The target is the carrier domain-containing protein from Actinomycetes, and the binder is a nanobody; each chain is numbered sequentially as shown.

Target sequence: MTTKHLTQRQVRTWMVRRVAELLKVAPEAVSPQAVFGELGLSSLQAVQLAAELEEFTGRQISATVVYEYPTIEEAAAYAAGA
Starting nanobody sequence: QVQLQESGGGLVQAGGSLRLSCATSTHITDGMYIAWFRQAPGKEREFVAVLVLRGGREDYANSVKNRFTISRDNAKNTVYLQMNSLKPEDTAVYYCAALERTRSSGRGVITINWGQGTQVTVSS

Predicted structure:
């Protein structure tokens, strides 16, 4: 697995876009500070997002990451290694 | 894409054990994640366990940690869910799913292929 050199801002931007796609809303409607449950992610979408985050960053990401780091900002900081 | 067939469900008393199998129609590659989800009546599907085939990492929902174990056969075409210390709350249809990156996406998008499901009923 190849770890990419990504900043928290890069991961956050990617996550906003991907969450918007999963929820079928505009990226502007996805606040990085909102709790994932408030955004409307299902358990299935959360696992899908975790797997995609792992593929995007090249880091090992738990399938339960959205419960451990419940906002995009926090999950992005974790995934970027901050 | 890959086809999945679950088996091993049934009726069991609380405290008992079952092993579910997920057979795949094609070779399981290290780029895949094989997961189990379950759906109780009136509820959404919920995550149970996942096996990340690259490196063999396992992750579990908190509700099943230390009771359920995901594994694969050395033959590489079957993934198992060993369910011990079963509770009535574990009653659900259990689905296996293959999560894999689509070749044409290029953006880390994961697609999900579902099996048909196998019923697990835990009586008190």
């Amino acid at each position: 697995m190849t770890t990419k050199h990504l900043t928290q801002r890069q991961v956050r931007t990617w996550m906003v876009r991907r969450v918007a796609e999963l929820l079928k809303v505009a990226p502007e409607a996805v606040s990085p500070q909102a709790v994932f449950g408030e955004l409307g992610l299902s358990s299935l979408q959360a696992v899908q997002l975790a797997a995609e985050l792992e593929e995007f960053t090249g880091r090992q990401i738990s399938a339960t990451v959205v419960y451990e780091y419940p906002t995009i900002e926090e999950a992005a900081a974790y995934a970027a290694g901050a | 894409q890959v086809q999945l067939q679950e088996s091993g469900g049934g009726l069991v008393q609380a405290g008992g054990s079952l092993r579910l199998s997920c057979a795949t129609s094609t070779h399981i590659t290290d780029g895949m994640y094989i997961a189990w989800f379950r759906q109780a009546p009136g509820k959404e599907r919920e995550f149970v366990a996942v096996l990340v085939l690259r490196g063999g990492r396992e992750d579990y929902a908190n509700s099943v940690k230390n009771r359920f174990t995901i594994s694969r056969d050395n033959a590489k075409n079957t993934v198992y869910l060993q369910m011990n210390s079963l509770k009535p709350e574990d009653t659900a249809v259990y689905y296996c799913a293959a999560l894999e990156r689509t070749r044409s996406s290029g953006r880390g998008v994961i697609t999900i292929n579902w099996g048909q499901g196998t019923q697990v009923t835990v009586s008190s």

All structures and binding outcomes described here come from computation; nothing was measured.

Q: The first variant carries two edits in the nanobody's CDR3 loop, arginine 103 to leucine and glycine 108 to valine. In the starting design, Arg103 has no steady contact with the target, and Gly108 only brushes the target's Glu52. How would you describe this variant's binding next to the current lead, which for now is the starting design?

A: It is predicted to bind much more tightly, and it becomes the current lead. Val108 now rests against the target's Glu55, while Leu103 still makes no steady contact. Valine probably helps by offering a side chain where glycine has none, but the edits came together, so the credit can't be divided.

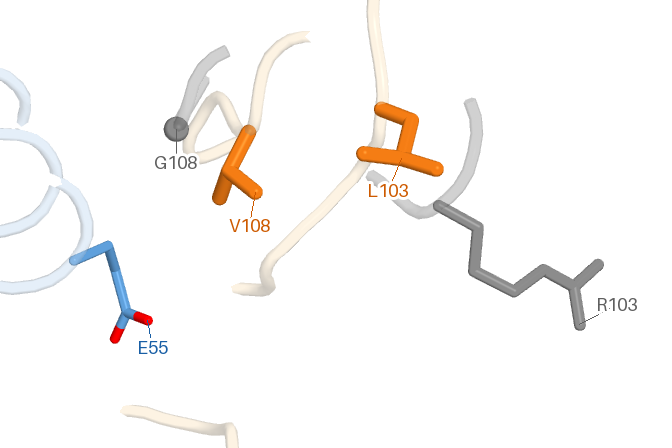
Glycine 108 to valine and arginine 103 to leucine, with the old side chains in gray, the new ones in orange and the target's Glu55 in blue. In every panel, a dashed line is a polar contact in that particular model; the text goes by what most predictions agree on, which may be fewer bonds.

Q: Next come leucine 99 to serine and isoleucine 112 to methionine, both in CDR3. Leu99 lightly touches the target's Val47 and Ala51, and Ile112 lies against the target's Leu44. Where does this variant land relative to the current lead?

A: Far below it, by prediction, so the lead stands. The model finds no placement it can trust, which leaves no new contacts to read. One likely factor is that serine is smaller and more polar than leucine, a poor match for greasy Val47. The methionine may share the blame.

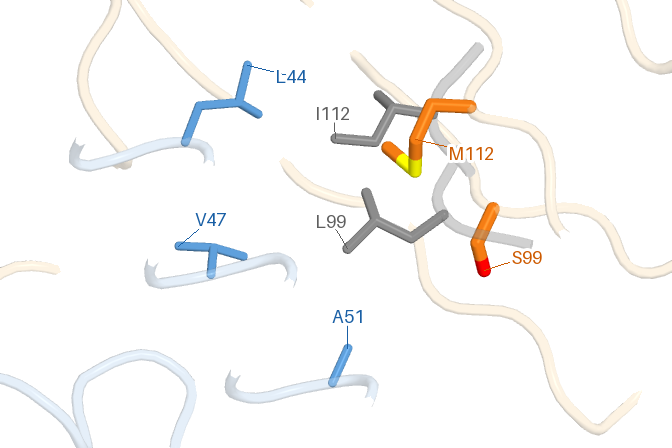
Isoleucine 112 to methionine and leucine 99 to serine, laid onto the earlier design's pose, near the target's Leu44, Val47 and Ala51.

Q: This variant pairs tyrosine 33 to leucine, in CDR1, with valine 109 to isoleucine, in CDR3. Tyr33 lies on the target's Ala51 and Glu54 and hydrogen-bonds to Glu54 and Glu55. Val109 makes only slight contact with the target's Arg18 and Glu52. Do these edits strengthen the nanobody's hold on the target?

A: No, predicted binding gets much weaker, and the lead is unchanged. Leu33 has no steady contact with the target, while Ile109 touches what Val109 did. Leucine lacks tyrosine's aromatic ring and its hydroxyl, which may be why the contacts vanish.

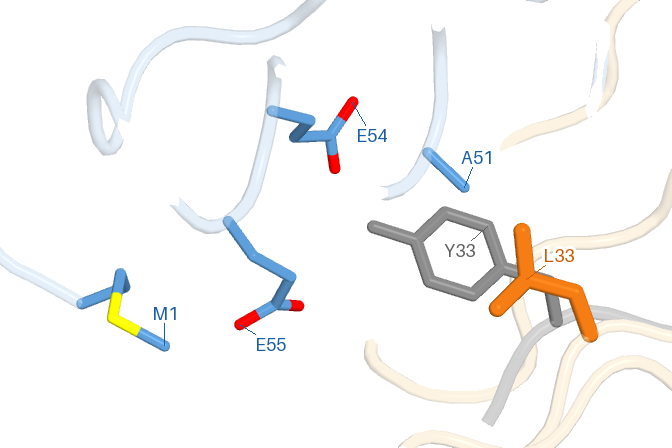
Tyrosine 33 to leucine, shown with the target's Met1, Ala51, Glu54 and Glu55.

Q: Now valine 109 to isoleucine is tried alone, from the same lead, where Val109 grazes the target's Arg18 and Glu52. True or false: relative to the current lead, this edit would favor binding?

A: False; binding is predicted to be about the same, and the lead is kept. Ile109 settles more firmly against Arg18. The two side chains are both greasy and close in size, so a small effect is reasonable. This also suggests that the previous variant's trouble came mostly from losing Tyr33.

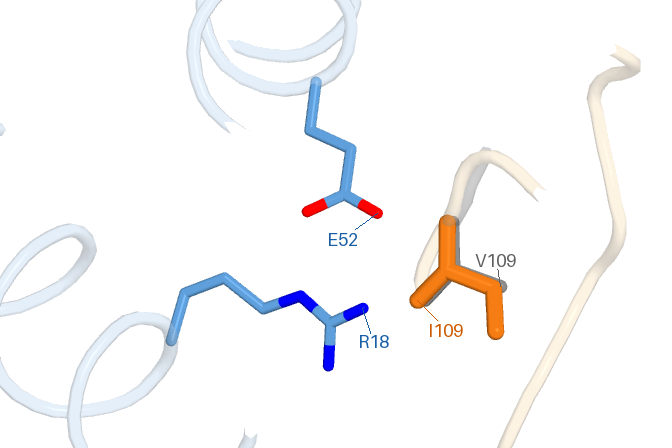
Valine 109 to isoleucine, shown with the target's Arg18 and Glu52.

Q: Consider tyrosine 33 to methionine together with arginine 101 to tyrosine, in CDR3. Tyr33 has the contacts already described with the target's Ala51, Glu54 and Glu55, and Arg101 lies on Glu55 and forms a salt bridge with it. Does the pair raise, lower or preserve binding?

A: It lowers it a great deal, by prediction, and the lead holds. Met33 keeps only a faint touch on Ala51, and Tyr101 a faint one on Glu55. The nanobody's Arg57 also loses its hydrogen bond to the backbone of the target's Ile61. A neutral tyrosine can't replace arginine's salt bridge, which is one plausible cause, though the loss of Tyr33 is tangled up with it.

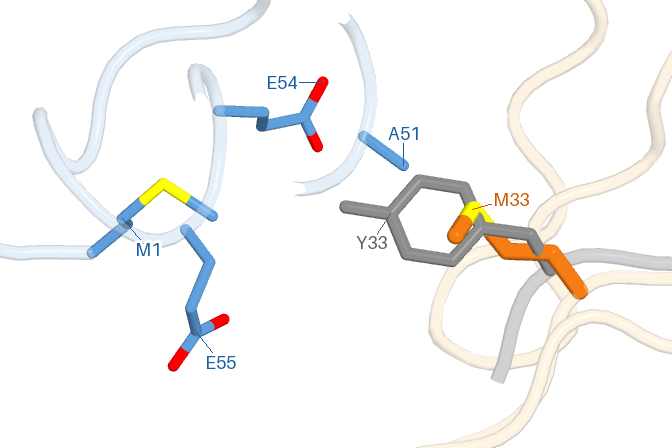
Tyrosine 33 to methionine, shown with the target's Met1, Ala51, Glu54 and Glu55.

Q: The edits here are valine 52 to tyrosine, in CDR2, and isoleucine 110 to histidine, in CDR3. Val52 just reaches the target's Glu54. Ile110 hydrogen-bonds through its own backbone to the target's Gln48 and Glu52, and its side chain lies along Gln48, Ala51 and Glu52. If this variant were built, would it beat the current lead?

A: Probably not; it is predicted to fall far short, and the lead remains. No dependable pose emerges, so the contacts can't say why. Histidine is more polar than isoleucine and may suit the spot beside Ala51 poorly, but the bulky tyrosine at 52 could equally be at fault.

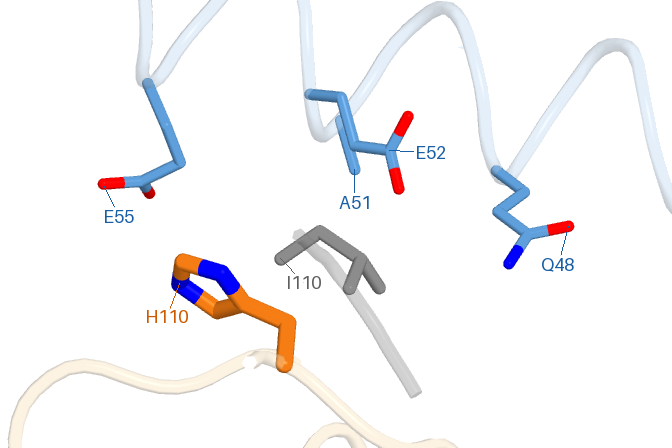
Isoleucine 110 to histidine, laid onto the earlier design's pose, near the target's Gln48, Ala51, Glu52 and Glu55.

Q: Tyrosine 33 to leucine returns, now with arginine 107 to lysine, in CDR3. Tyr33 still holds the target's Ala51, Glu54 and Glu55. Arg107 sits against the target's Arg17, a like charge, and forms a salt bridge with the target's Glu21. How does this variant bind compared with the current lead?

A: Much more weakly, according to the prediction, so nothing is carried forward. The model can't place it reliably. Lysine keeps arginine's positive charge, so the loss of Tyr33 looks like the likelier cause, though the pairing leaves that unproven.

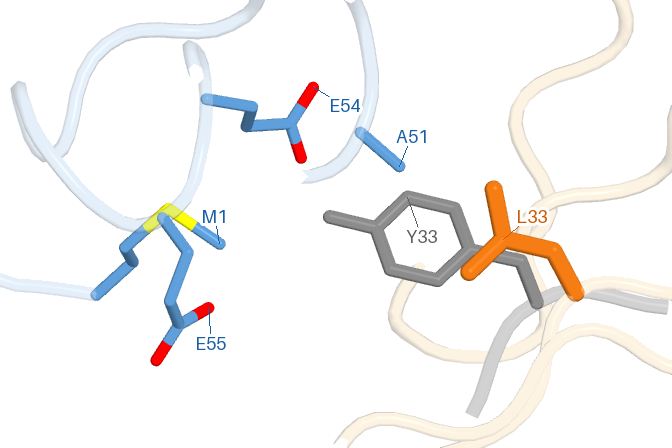
Tyrosine 33 to leucine, shown with the target's Met1, Ala51, Glu54 and Glu55.

Q: This variant combines arginine 54 to glutamate, in CDR2, with isoleucine 110 to valine. The nanobody's Arg54 rests on the target's Met1, and Ile110 has the backbone bonds and side-chain contacts given earlier. Does it land above, below or level with the current lead?

A: Below it, by prediction, though not drastically; the lead stays. The nanobody's new Glu54 has no steady contact. Val110 keeps both backbone hydrogen bonds and still meets the target's Ala51 and Glu52, but no longer lies on Gln48. Valine's smaller size may explain part of the drop, with the reversed charge at 54 another candidate.

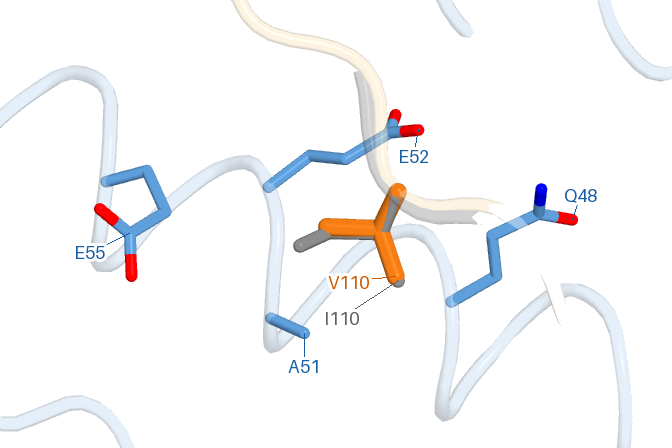
Isoleucine 110 to valine, shown with the target's Gln48, Ala51, Glu52 and Glu55.

Q: Two arginines change here: arginine 57 to threonine, in CDR2, and arginine 101 to glutamine. Arg57 forms a salt bridge with the target's Glu54, lies on Gln60, and hydrogen-bonds to the backbone of Ile61. Arg101 pairs with the target's Glu55. Does this strengthen the hold on the target?

A: No, it is predicted to weaken it severely, and the lead is untouched. The model gives no trustworthy pose. Both replacements are uncharged, so neither can form a salt bridge with the target's acidic residues, a likely reason. Which arginine matters more can't be told.

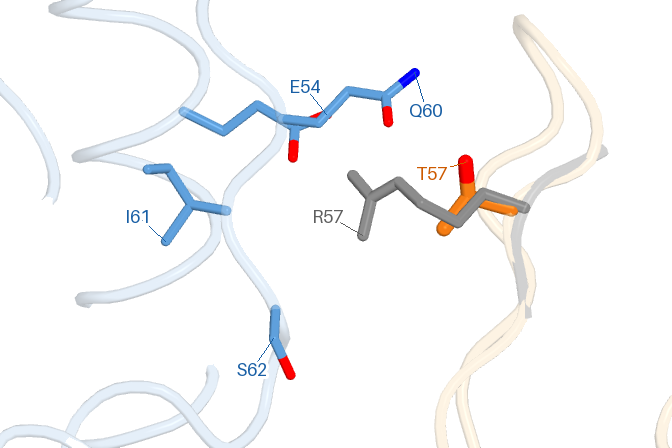
Arginine 57 to threonine, laid onto the earlier design's pose, near the target's Glu54, Gln60, Ile61 and Ser62.

Q: Here isoleucine 110 to phenylalanine stands alone. Ile110 bonds through its backbone to the target's Gln48 and Glu52 and lies along Gln48, Ala51 and Glu52. True or false: this edit would favor binding relative to the current lead?

A: True, by prediction: binding improves, and this variant becomes the current lead. Phe110 keeps the backbone bonds and its contact with Ala51 and Glu52. Nearby, the nanobody's Phe37 gains contact with the target's Ser43, Leu99 with Val47, and Val109 with Arg18. Tyr33, however, loses its hydrogen bonds to Glu54 and Glu55, so those bonds don't seem essential. The larger aromatic side chain may simply fill this spot better.

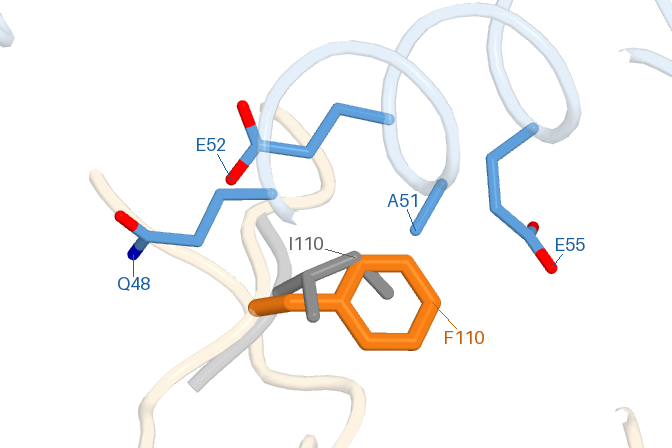
Isoleucine 110 to phenylalanine, shown with the target's Gln48, Ala51, Glu52 and Glu55.

Q: Consider aspartate 59 to proline, a single edit in CDR2. Asp59 sits on the target's Ser62 and Ala63, and its side chain hydrogen-bonds to the backbone of Ala63. Is binding raised, lowered or preserved?

A: It is lowered sharply, by prediction, and the lead is retained. The nanobody takes up a different pose, in which Pro59 lies on the target's Glu68 instead. Proline's side chain can't form a hydrogen bond, so losing that anchor is a probable cause.

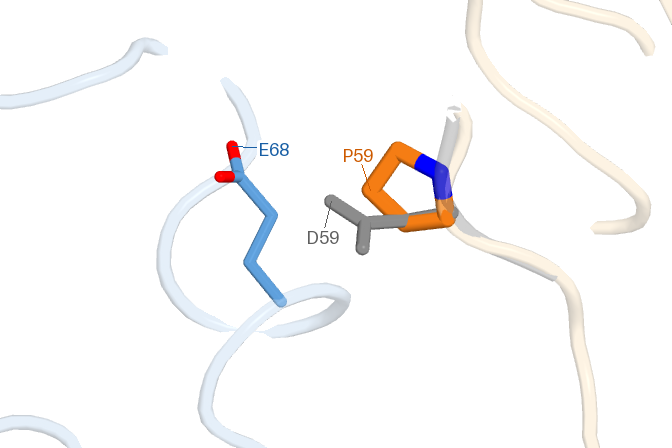
Aspartate 59 to proline, with the old binder laid onto the new pose, near the target's Glu68.

Q: Two CDR3 edits follow: phenylalanine 110 to tyrosine and isoleucine 112 to valine. Phe110 has its backbone bonds to the target's Gln48 and Glu52 and lies on Ala51 and Glu52. Ile112 touches the target's Leu44 and Gln48. Were it built, would this variant beat the current lead?

A: Probably not; the two are predicted to be about even, so the lead stays put. Tyr110 keeps the backbone bonds, lies on Ala51 and Glu55, and adds a hydrogen bond to Glu55. Val112 keeps its partners, and Leu99 now reaches Gln48. Both edits preserve the general character of the side chain, which fits a small effect. The contacts don't show why the added bond brings no gain.

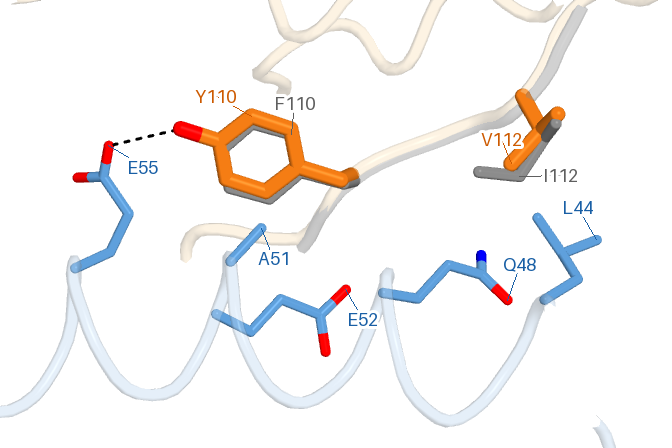
Phenylalanine 110 to tyrosine and isoleucine 112 to valine, shown with the target's Leu44, Gln48, Ala51, Glu52 and Glu55.

Q: Now leucine 99 to glutamate joins arginine 107 to tyrosine. Leu99 lies on the target's Val47, while Arg107 has a salt bridge with Glu21 and a like charge nearby in Arg17. How does the result bind beside the current lead?

A: Far more weakly, the prediction says, and the lead survives. Again there is no pose to rely on. A charged glutamate is a poor partner for greasy Val47, which probably hurts, but the change at 107 came along with it.

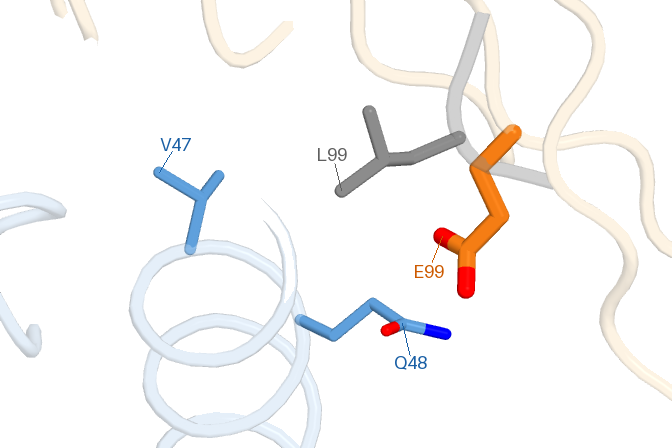
Leucine 99 to glutamate, laid onto the earlier design's pose, near the target's Val47 and Gln48.

Q: Arginine 107 to threonine is paired with valine 109 to isoleucine. Arg107 has the same mixed surroundings, Glu21 attracting and Arg17 repelling, and Val109 lies on the target's Arg18 and Glu52. Where does this variant land?

A: About level with the current lead, by prediction, so no change is carried forward. Thr107 merely grazes the target's Trp14, Ile109 keeps both of its partners, and Phe37 loses Ser43. Dropping the charge at 107 gives up an attraction but also a repulsion, and the two may roughly cancel.

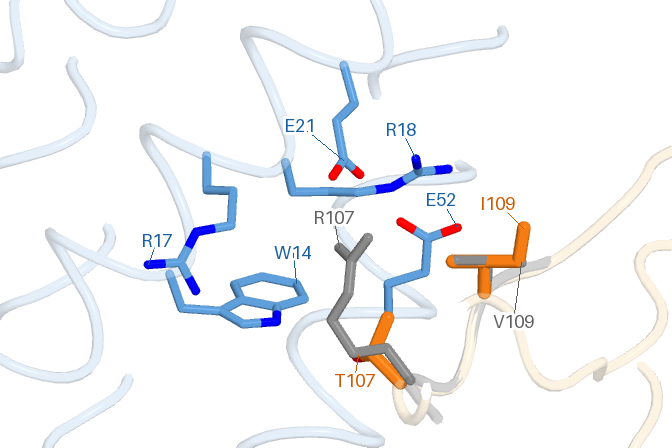
Valine 109 to isoleucine and arginine 107 to threonine, shown with the target's Trp14, Arg17, Arg18, Glu21 and Glu52.

Q: In CDR2, valine 52 to histidine comes with aspartate 59 to tryptophan. Val52 scarcely meets the target's Glu54, and Asp59 has its contacts with Ser62 and Ala63, including the bond to Ala63's backbone. Is the hold on the target any stronger?

A: No, predicted binding stays roughly where it was, as does the lead. His52 still scarcely meets Glu54. Trp59 hydrogen-bonds to Ser62 and spreads over Ser62, Ala63 and Thr64. Elsewhere, Phe37 loses Val47, Phe47 loses Ala63, and Arg57 loses its bond to Ile61's backbone. Tryptophan's large surface may offset those losses.

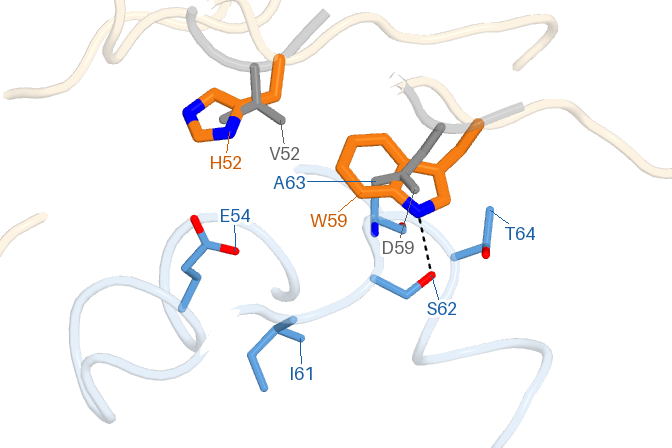
Aspartate 59 to tryptophan and valine 52 to histidine, shown with the target's Glu54, Ile61, Ser62, Ala63 and Thr64.

Q: This variant has valine 109 to arginine and isoleucine 112 to valine. Val109 lies on the target's Arg18 and Glu52, and Ile112 on Leu44 and Gln48. True or false: the pair would favor binding relative to the current lead?

A: True, by prediction; binding improves, and this variant takes over as the current lead. Arg109 forms a salt bridge with the target's Glu21 and still lies on Arg18, despite the like charge. Val112 keeps Leu44, and Leu99 picks up Gln48. The new salt bridge is a likely contributor, though the edits were not separated.

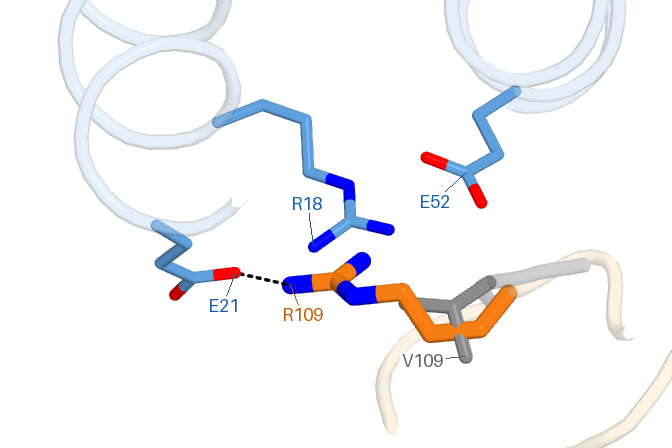
Valine 109 to arginine, shown with the target's Arg18, Glu21 and Glu52.

Q: Consider arginine 109 to tyrosine, on its own. Arg109 has the salt bridge with Glu21 and lies on Arg18. Does the edit raise, lower or preserve binding?

A: It roughly preserves it, by prediction, and the lead is kept. Tyr109 still lies on Arg18 but has no salt bridge, and Arg107 again comes close to the target's Arg17. Tyrosine's broad aromatic side chain may make up for the missing charge.

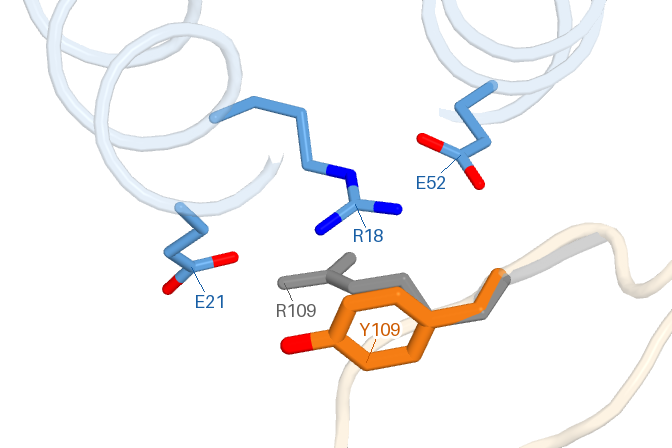
Arginine 109 to tyrosine, shown with the target's Arg18, Glu21 and Glu52.

The overall best is therefore the variant with arginine 109 and valine 112, which also carries leucine 103, valine 108 and phenylalanine 110. It is predicted to bind far better than the starting design, with a confidently modelled interface.

Best nanobody sequence: QVQLQESGGGLVQAGGSLRLSCATSTHITDGMYIAWFRQAPGKEREFVAVLVLRGGREDYANSVKNRFTISRDNAKNTVYLQMNSLKPEDTAVYYCAALERTLSSGRVRFTVNWGQGTQVTVSS

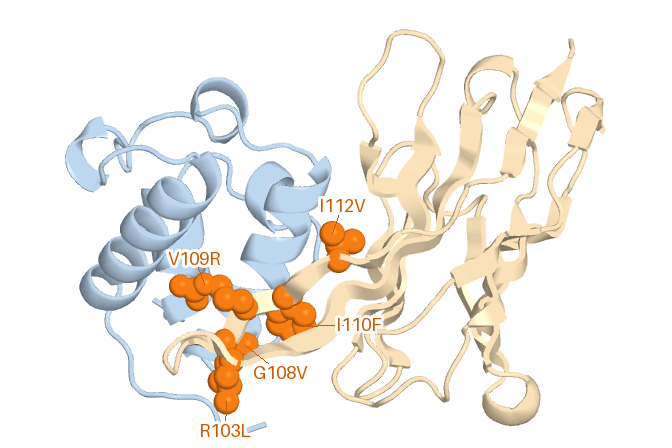
The whole complex, target in pale blue and nanobody in pale orange, with the side chains that differ from the start as orange spheres.

What does this target want from a binder? The predictions favor a greasy CDR3 centre facing the target's Leu44, Val47 and Ala51. Position 110 does best with a large aromatic side chain: phenylalanine beats isoleucine, and tyrosine holds level in a pair. Position 99 favors leucine, since the variants with serine or glutamate there fail, though always alongside another edit. Position 112 accepts isoleucine or valine; methionine was seen only in a failing pair.

Around that centre, the target's Glu54 and Glu55 favor positive partners. Keeping Arg57 and Arg101 is the safer choice, although neither was tested alone. Tyr33 also looks worth keeping, as every variant with leucine or methionine there does far worse, even if its hydrogen bonds seem dispensable. At 59, a side chain that can hydrogen-bond near Ser62 and Ala63 is favored: aspartate works, tryptophan holds level in a pair, and proline is the one to avoid.

The edge near Arg18 and Glu21 is more forgiving. Position 109 tolerates valine, isoleucine, arginine and tyrosine, with arginine part of a predicted gain, and 107 appears to tolerate threonine. Valine at 108 is favored over glycine, with the doubt that it arrived together with leucine 103.